# Nanobody mutations at the surface of a DUF1844 protein

An arginine in a proline-containing loop marks one side of the binding site on this DUF1844 domain-containing protein from a Myxococcales bacterium. Beside the loop lie helices bearing acidic, glutamine and hydrophobic side chains. The binder is a 112-residue nanobody, numbered sequentially rather than by an antibody scheme. None of the designs has been made or assayed, and all structures and outcomes are computed.

Target sequence: MTAPEPSLSDLAEFIAALALAAMGRSPIPGEELPVDRDRAQWLIGLIGKLEASLGPQVDATERQQIVQVLSQLRGLYAKL

Starting nanobody: EVQLVESGGGLVQAGGSLRLSCVASGITLGFNYIAWYRQPPGNERDWVATIAFRSTYYADSVKGRFTVSRDNAKNTLYLQMNSLEPEDTATYYCWDNVNEIWGQGTLVTVSS

Predicted structure:
Amino acid sequence: MTAPEPSLSDLAEFIAALALAAMGRSPIPGEELPVDRDRAQWLIGLIGKLEASLGPQVDATERQQIVQVLSQLRGLYAKL
Amino acid sequence: EVQLVESGGGLVQAGGSLRLSCVASGITLGFNYIAWYRQPPGNERDWVATIAFRSTYYADSVKGRFTVSRDNAKNTLYLQMNSLEPEDTATYYCWDNVNEIWGQGTLVTVSS
């Protein structure tokens, strides 16, 4: 009856999905989405602020997951 | 290093079910667009299904029979295949759109 408990990495992944869409990526093969470079940069920045705000109470594994998401998005953005 | 490893393939009778797994390493599956493709013998790879965060998408040929899901704690994507038919015989691959990486595939054979 209860939904799975969301994590901070789930939040980062949701924002990452929005950033991917802003970088033109579609989950359906052959589709192209409009690229909004400023929106993508802003959304990646939002994940960066989330990561920077993590305190020592946050699980090391969850922190690593957020850092990994951020790193991958920055790499994609640099190729945009 | 990013790797995708498929498993769960095998021989099954028509009308049967199988669940395939795709285990990822070096990436976080939750944010990527991860897809299942299949390559029938002697044919090109065909798209089967995609999972993108909270949404799932299916090719018409498998809609209602196949279900994609994931377990982020295990970094694993699943493909539940029900009501299998001989035309579902193929090597099944997972694909990571972000890293442009294919797994090595798992063979599914559906006999009549």

At the start, the binder's CDR1 reaches the target's Glu13, Gln68, Val69 and Gln72, and extends to the loop at Arg25. CDR2 meets target Glu13, Phe14, Pro27 and Ile28, while CDR3 meets Leu20, Arg25 and Leu76. Each trial mutates the baseline, the best design so far, and is compared with it.

## 1. Position 30

Arginine in place of the binder's Gly30, in CDR1, is predicted to be beneficial. Glycine only grazes target Glu13, whereas arginine packs against Ser9 and Glu13 and forms salt bridges with Asp10 and Glu13. A long, positive side chain plausibly complements this acidic patch. Elsewhere, binder Asn32 gains a hydrogen bond to target Gln72, and binder Tyr33 loses one to the Arg25 backbone. Arg30 enters the baseline.

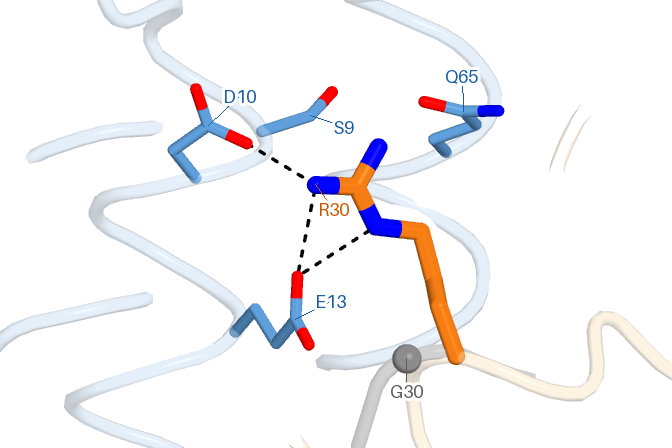
Arginine (orange) in place of Gly30 (gray), with target Ser9, Asp10, Glu13 and Gln65 in blue. Only one of the repeated predictions is pictured each time, with dashes for its possible hydrogen bonds; the text follows the consensus of the predictions, so the two can differ.

## 2. Positions 52, 55 and 98

With glycines in place of Ala52 and Ser55 in CDR2, and leucine in place of Val98 in CDR3, the design ranks worse. Position 52 loses its packing on target Pro27, and position 55 has no lasting contact either way. Position 98 keeps target Gln72 but exchanges Leu20 for Leu76. The glycines may loosen CDR2, although no mutation can be singled out, and none is kept.

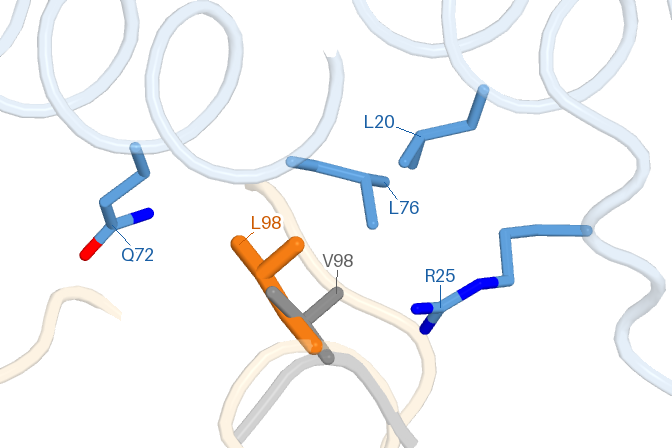
Leucine in place of Val98, with target Leu20, Arg25, Gln72 and Leu76.

## 3. Position 53

Tyrosine in place of Phe53, in CDR2, outperforms the baseline in silico. The ring still rests on target Glu13 and Ala17, and now touches Phe14 instead of Leu20. No hydrogen bond appears for the hydroxyl, so the gain may come from a better-seated ring. Tyr53 is carried forward.

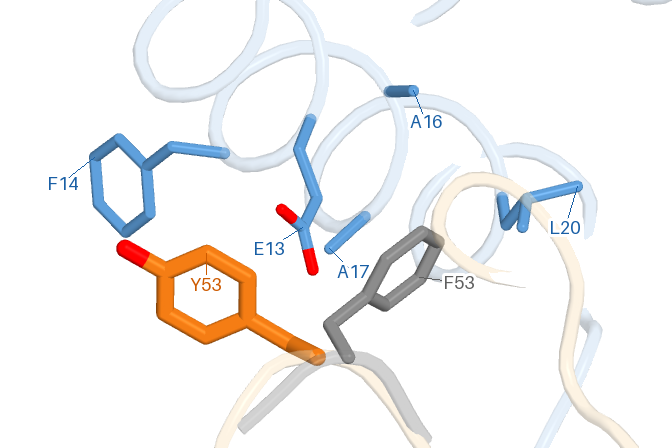
Tyrosine in place of Phe53, with target Glu13, Phe14, Ala17 and Leu20.

## 4. Position 31

Histidine in place of Phe31, in CDR1, makes the modelled interaction much weaker. Phenylalanine bridges target Ala12 and Glu13 on one side and Gln65 and Val69 on the other. Histidine retains only Gln65 and Val69, and binder Tyr53 loses target Ala17. The smaller, more polar ring probably fills this space poorly, and Phe31 stays.

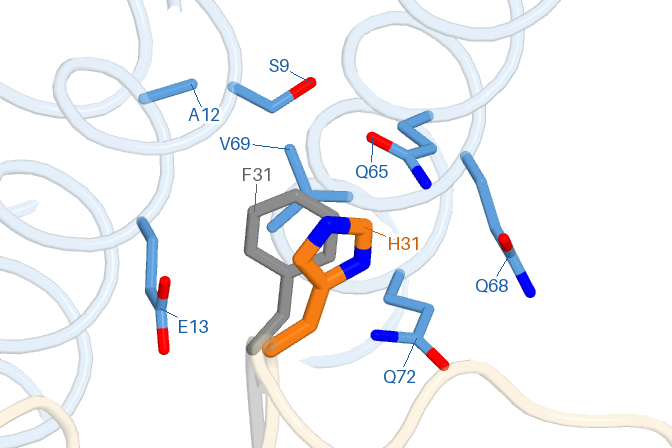
Histidine in place of Phe31, with target Ala12, Glu13, Gln65 and Val69.

## 5. Position 33

Lysine in place of Tyr33, in CDR1, underperforms in silico. It reaches the same target residues, Leu20, Arg25, Ser26 and Pro27, and adds a hydrogen bond to the Arg25 backbone, but binder Ala52 loses target Pro27. A flexible cation near Arg25 may suit the loop less than a flat ring does. Tyrosine is retained.

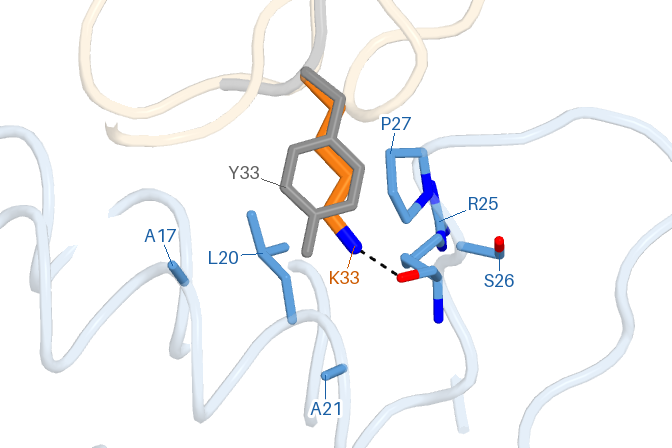
Lysine in place of Tyr33, with target Leu20, Arg25, Ser26 and Pro27.

## 6. Position 30

Histidine in place of Arg30 is predicted to be deleterious. Packing on target Glu13 survives, but the Ser9 contact and the salt bridges to Asp10 and Glu13 disappear. Shorter and mostly uncharged, histidine appears to lack what the acidic patch favors. Arginine remains.

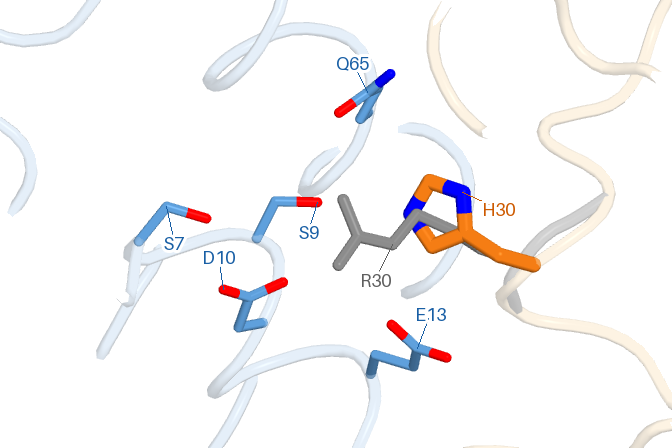
Histidine in place of Arg30, with target Ser9, Asp10 and Glu13.

## 7. Positions 31, 98 and 99

Tyrosines in place of Phe31 and Val98, together with threonine in place of Asn99 in CDR3, rank worse. Tyr31 has the same target partners as phenylalanine, Tyr98 adds Leu76 to valine's Gln72 contact, and Thr99 gives up a marginal contact with Gln72. These contacts do not explain the decline, and the set is dropped.

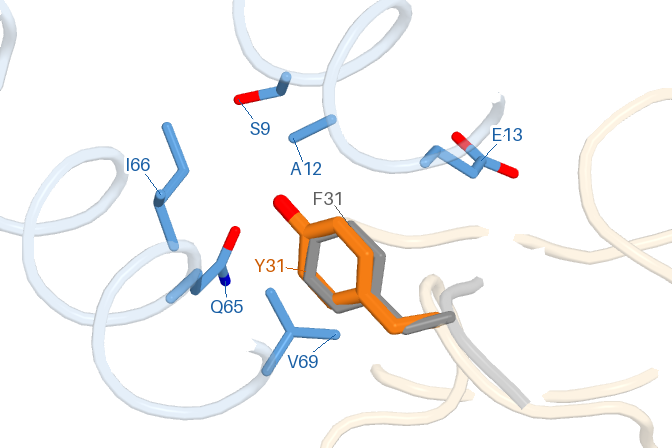
Tyrosine in place of Phe31, with target Ala12, Glu13, Gln65 and Val69.

## 8. Position 53

The modelled interaction gets weaker with leucine in place of Tyr53. Both residues pack against target Glu13, Phe14 and Ala17. Elsewhere, binder Tyr33 gains a hydrogen bond to the Ala17 backbone, while binder Thr28 loses target Gln65. A broad ring may cover this helix face better than a branched chain. The baseline keeps Tyr53.

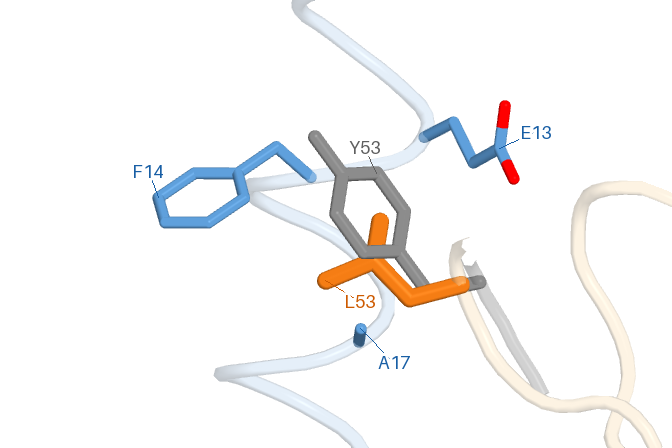
Leucine in place of Tyr53, with target Glu13, Phe14 and Ala17.

## 9. Positions 32, 55 and 98

With threonine in place of Asn32 in CDR1, aspartate in place of Ser55 and leucine in place of Val98, the design ranks far better. Position 32 trades its hydrogen bond to target Gln72 for a light touch on Leu20, and position 55 still makes no stable contact. Where valine meets only target Gln72, Leu98 also packs against Leu20, Leu73 and Leu76. Binder Gly26 gains a backbone hydrogen bond to Gln72, Tyr33 bonds to the Ala17 backbone and Asn97 packs on Arg25, while Thr28 loses its bond to Gln68.

Filling the leucine-rich patch is a plausible contribution. However, Leu98 also appears in the weaker design of trial 2, and no mutation is isolated here. All three enter the baseline.

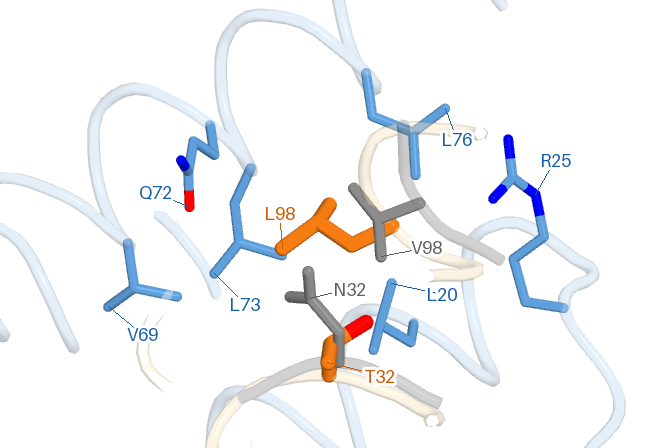
Leucine in place of Val98 and threonine in place of Asn32, with target Leu20, Gln72, Leu73 and Leu76.

## 10. Position 31

Methionine in place of Phe31 underperforms in silico. It keeps target Ala12, Glu13 and Val69 and exchanges Gln65 for Ser9, while binder Thr28 gains hydrogen bonding to Gln68. The flexible chain probably cannot reproduce the fit of a rigid ring, and it is not adopted.

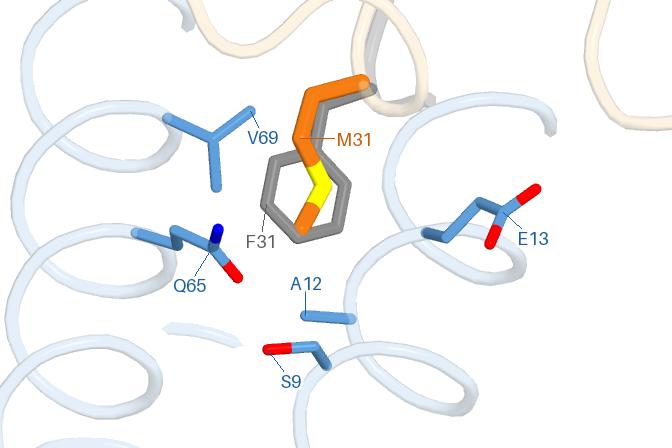
Methionine in place of Phe31, with target Ser9, Ala12, Glu13, Gln65 and Val69.

## 11. Positions 31, 99 and 100

Methionine in place of Phe31, with glutamines in place of Asn99 and Glu100 in CDR3, is predicted to be strongly deleterious. Met31 has the same partners as in trial 10. Packing between position 99 and target Gln72 fades, and position 100 loses its salt bridge to target Arg25. Binder Arg54 also loses its salt bridge to Glu13. The drop exceeds that for methionine alone, suggesting a cost from one or both glutamines. The baseline is unchanged.

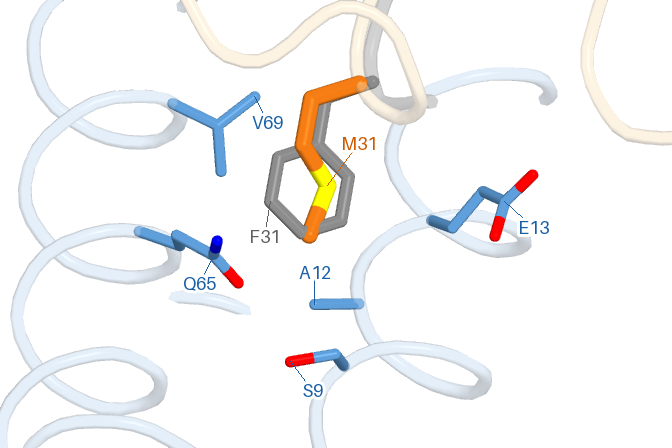
Methionine in place of Phe31 in the triple mutant, with target Ser9, Ala12, Glu13, Gln65 and Val69.

## 12. Position 31

Leucine in place of Phe31 ranks far worse. Its target partners match phenylalanine's, but binder Gly26 loses its hydrogen bond to Gln72, Arg30 its packing on Glu13, and Tyr53 its packing on Ala17. Hydrophobicity alone seems insufficient here, perhaps because the ring helps position neighboring contacts. Phe31 is retained.

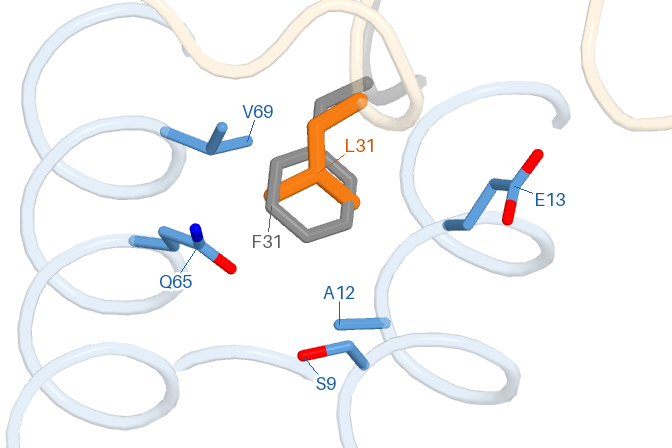
Leucine in place of Phe31, with target Ala12, Glu13, Gln65 and Val69.

## 13. Positions 26, 31 and 54

Serine in place of Gly26 in CDR1, isoleucine in place of Phe31 and histidine in place of Arg54 in CDR2 together weaken the modelled interaction sharply. Position 26 loses its backbone hydrogen bonds to target Gln68 and Gln72. Ile31 merely brushes target Glu13, and His54 lacks arginine's salt bridges to Asp10 and Glu13. Any of these losses could matter, and all three mutations are discarded.

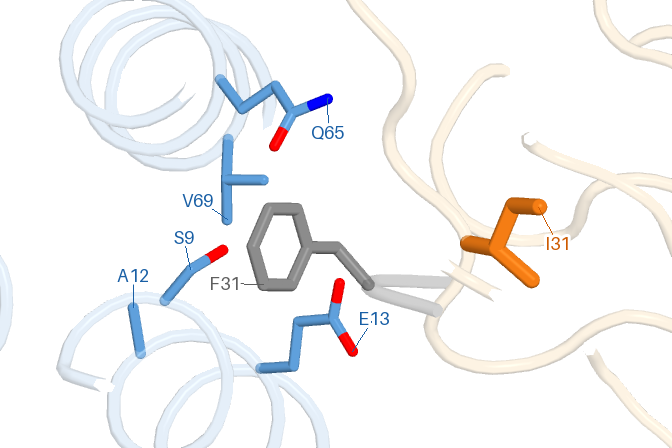
Isoleucine in place of Phe31, with target Ala12, Glu13, Gln65 and Val69.

## 14. Position 98

Aspartate in place of Leu98 underperforms by a wide margin in silico. It forms a salt bridge with target Arg25 and keeps Leu76, but abandons Leu20, Gln72 and Leu73. Binder Gly26 also loses its hydrogen bonds to Gln68 and Gln72. The new ion pair apparently cannot offset a charge placed at a hydrophobic patch, and leucine stays.

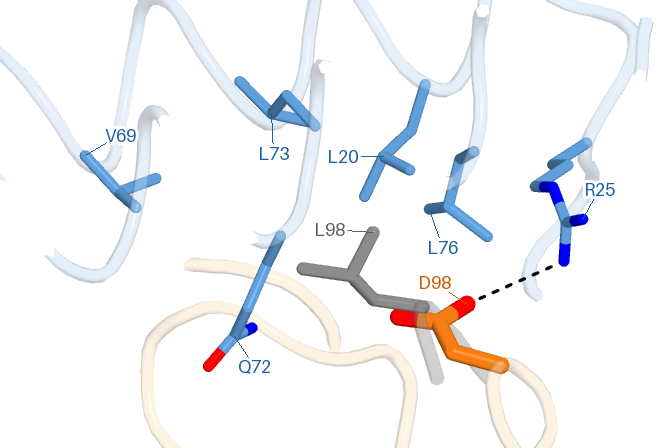
Aspartate in place of Leu98, with target Leu20, Arg25, Gln72, Leu73 and Leu76.

## 15. Position 27

Leucine in place of the binder's Ile27, in CDR1, is predicted to be neutral. Either side chain only skims target Gln68 and Gln72, which probably leaves little to distinguish the isomers. Binder Tyr33 adds packing on target Ala17 without evident benefit. The baseline keeps isoleucine.

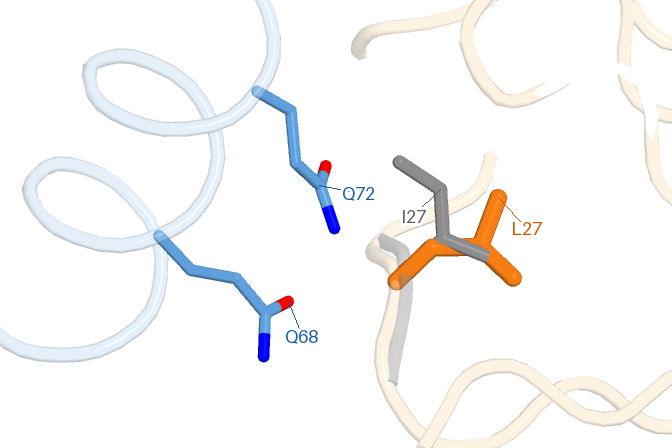
Leucine in place of Ile27, with target Gln68 and Gln72.

## 16. Positions 31, 53 and 100

With isoleucine in place of Phe31, threonine in place of Tyr53 and aspartate in place of Glu100, the design ranks far worse. Ile31 keeps target Val69 but shifts from Ala12, Glu13 and Gln65 to Ala16 and Gln72. Thr53 loses target Phe14, and the shorter Asp100 makes no salt bridge to Arg25. Binder Gly26 loses its hydrogen bonds as well. The effects cannot be separated, and none of the mutations is kept.

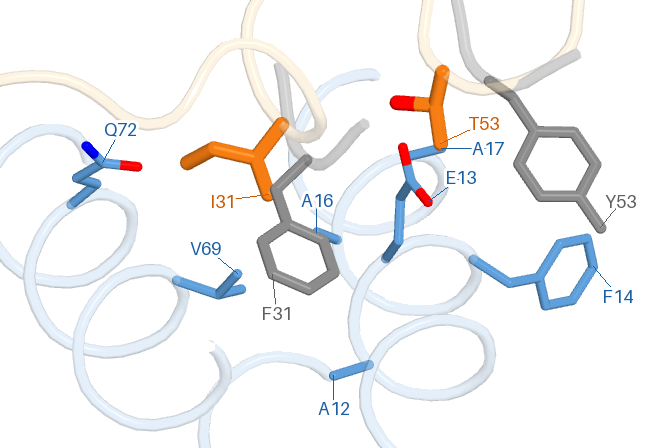
Isoleucine in place of Phe31 and threonine in place of Tyr53, with target Glu13, Phe14, Ala16, Ala17, Val69 and Gln72.

## 17. Position 98

Proline in place of Leu98 weakens the modelled interaction. It holds target Leu20 and Leu76 and gains a backbone hydrogen bond to Arg25, but loses Gln72 and Leu73. In CDR1, Gly26 loses its hydrogen bonds, while Thr28 bonds to target Gln72 and Arg30 to Gln65. The compact nonpolar ring seems to fill the patch only partly, and Leu98 remains.

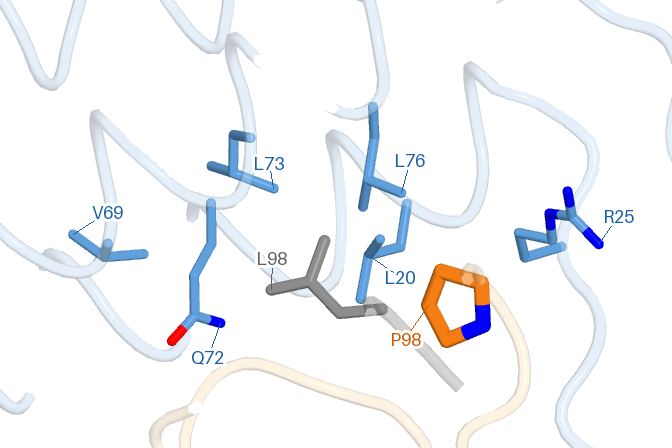
Proline in place of Leu98, with target Leu20, Arg25, Gln72, Leu73 and Leu76.

## The best design and the target's preferences

The design from trial 9 is the overall best. It carries Arg30, Thr32, Tyr53, Asp55 and Leu98, ranks far better than the start, and has a confidently predicted interface.

Final nanobody: EVQLVESGGGLVQAGGSLRLSCVASGITLRFTYIAWYRQPPGNERDWVATIAYRDTYYADSVKGRFTVSRDNAKNTLYLQMNSLEPEDTATYYCWDNLNEIWGQGTLVTVSS

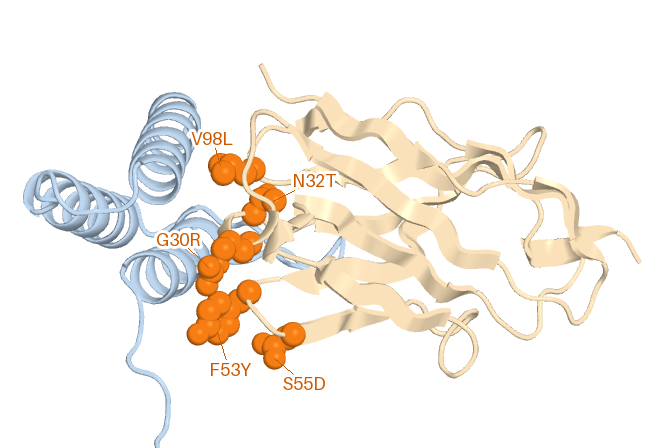
The final complex, with the target in pale blue, the binder in pale orange and side chains that differ from the start as orange spheres.

The predictions favor positive charge facing target Asp10 and Glu13. Binder Arg30 has direct support, and Arg54 and framework Arg70 add modelled salt bridges. Between target Ala12, Glu13, Gln65 and Val69, they favor phenylalanine at binder position 31, as every design replacing it ranks worse. Tyrosine is preferred at position 53, against target Phe14 and Ala17, and at position 33, against Leu20 and the Arg25 loop. Leucine at position 98 suits the patch formed by target Leu20, Leu73 and Leu76.

Other modelled contacts look worth preserving, though none is tested alone. Binder Gly26 bonds to target Gln68 and Gln72, and Asn97 and Glu100 engage Arg25. Binder Trp47, Thr50, Ala52 and Tyr57 cover the target loop from Pro27 to Pro29.

The predictions disfavor histidine at binder position 30, histidine or aliphatic chains at 31, lysine at 33, leucine at 53, and aspartate or proline at 98. They do not favor gaining a hydrogen bond or salt bridge at the expense of well-fitted aromatic or hydrophobic packing.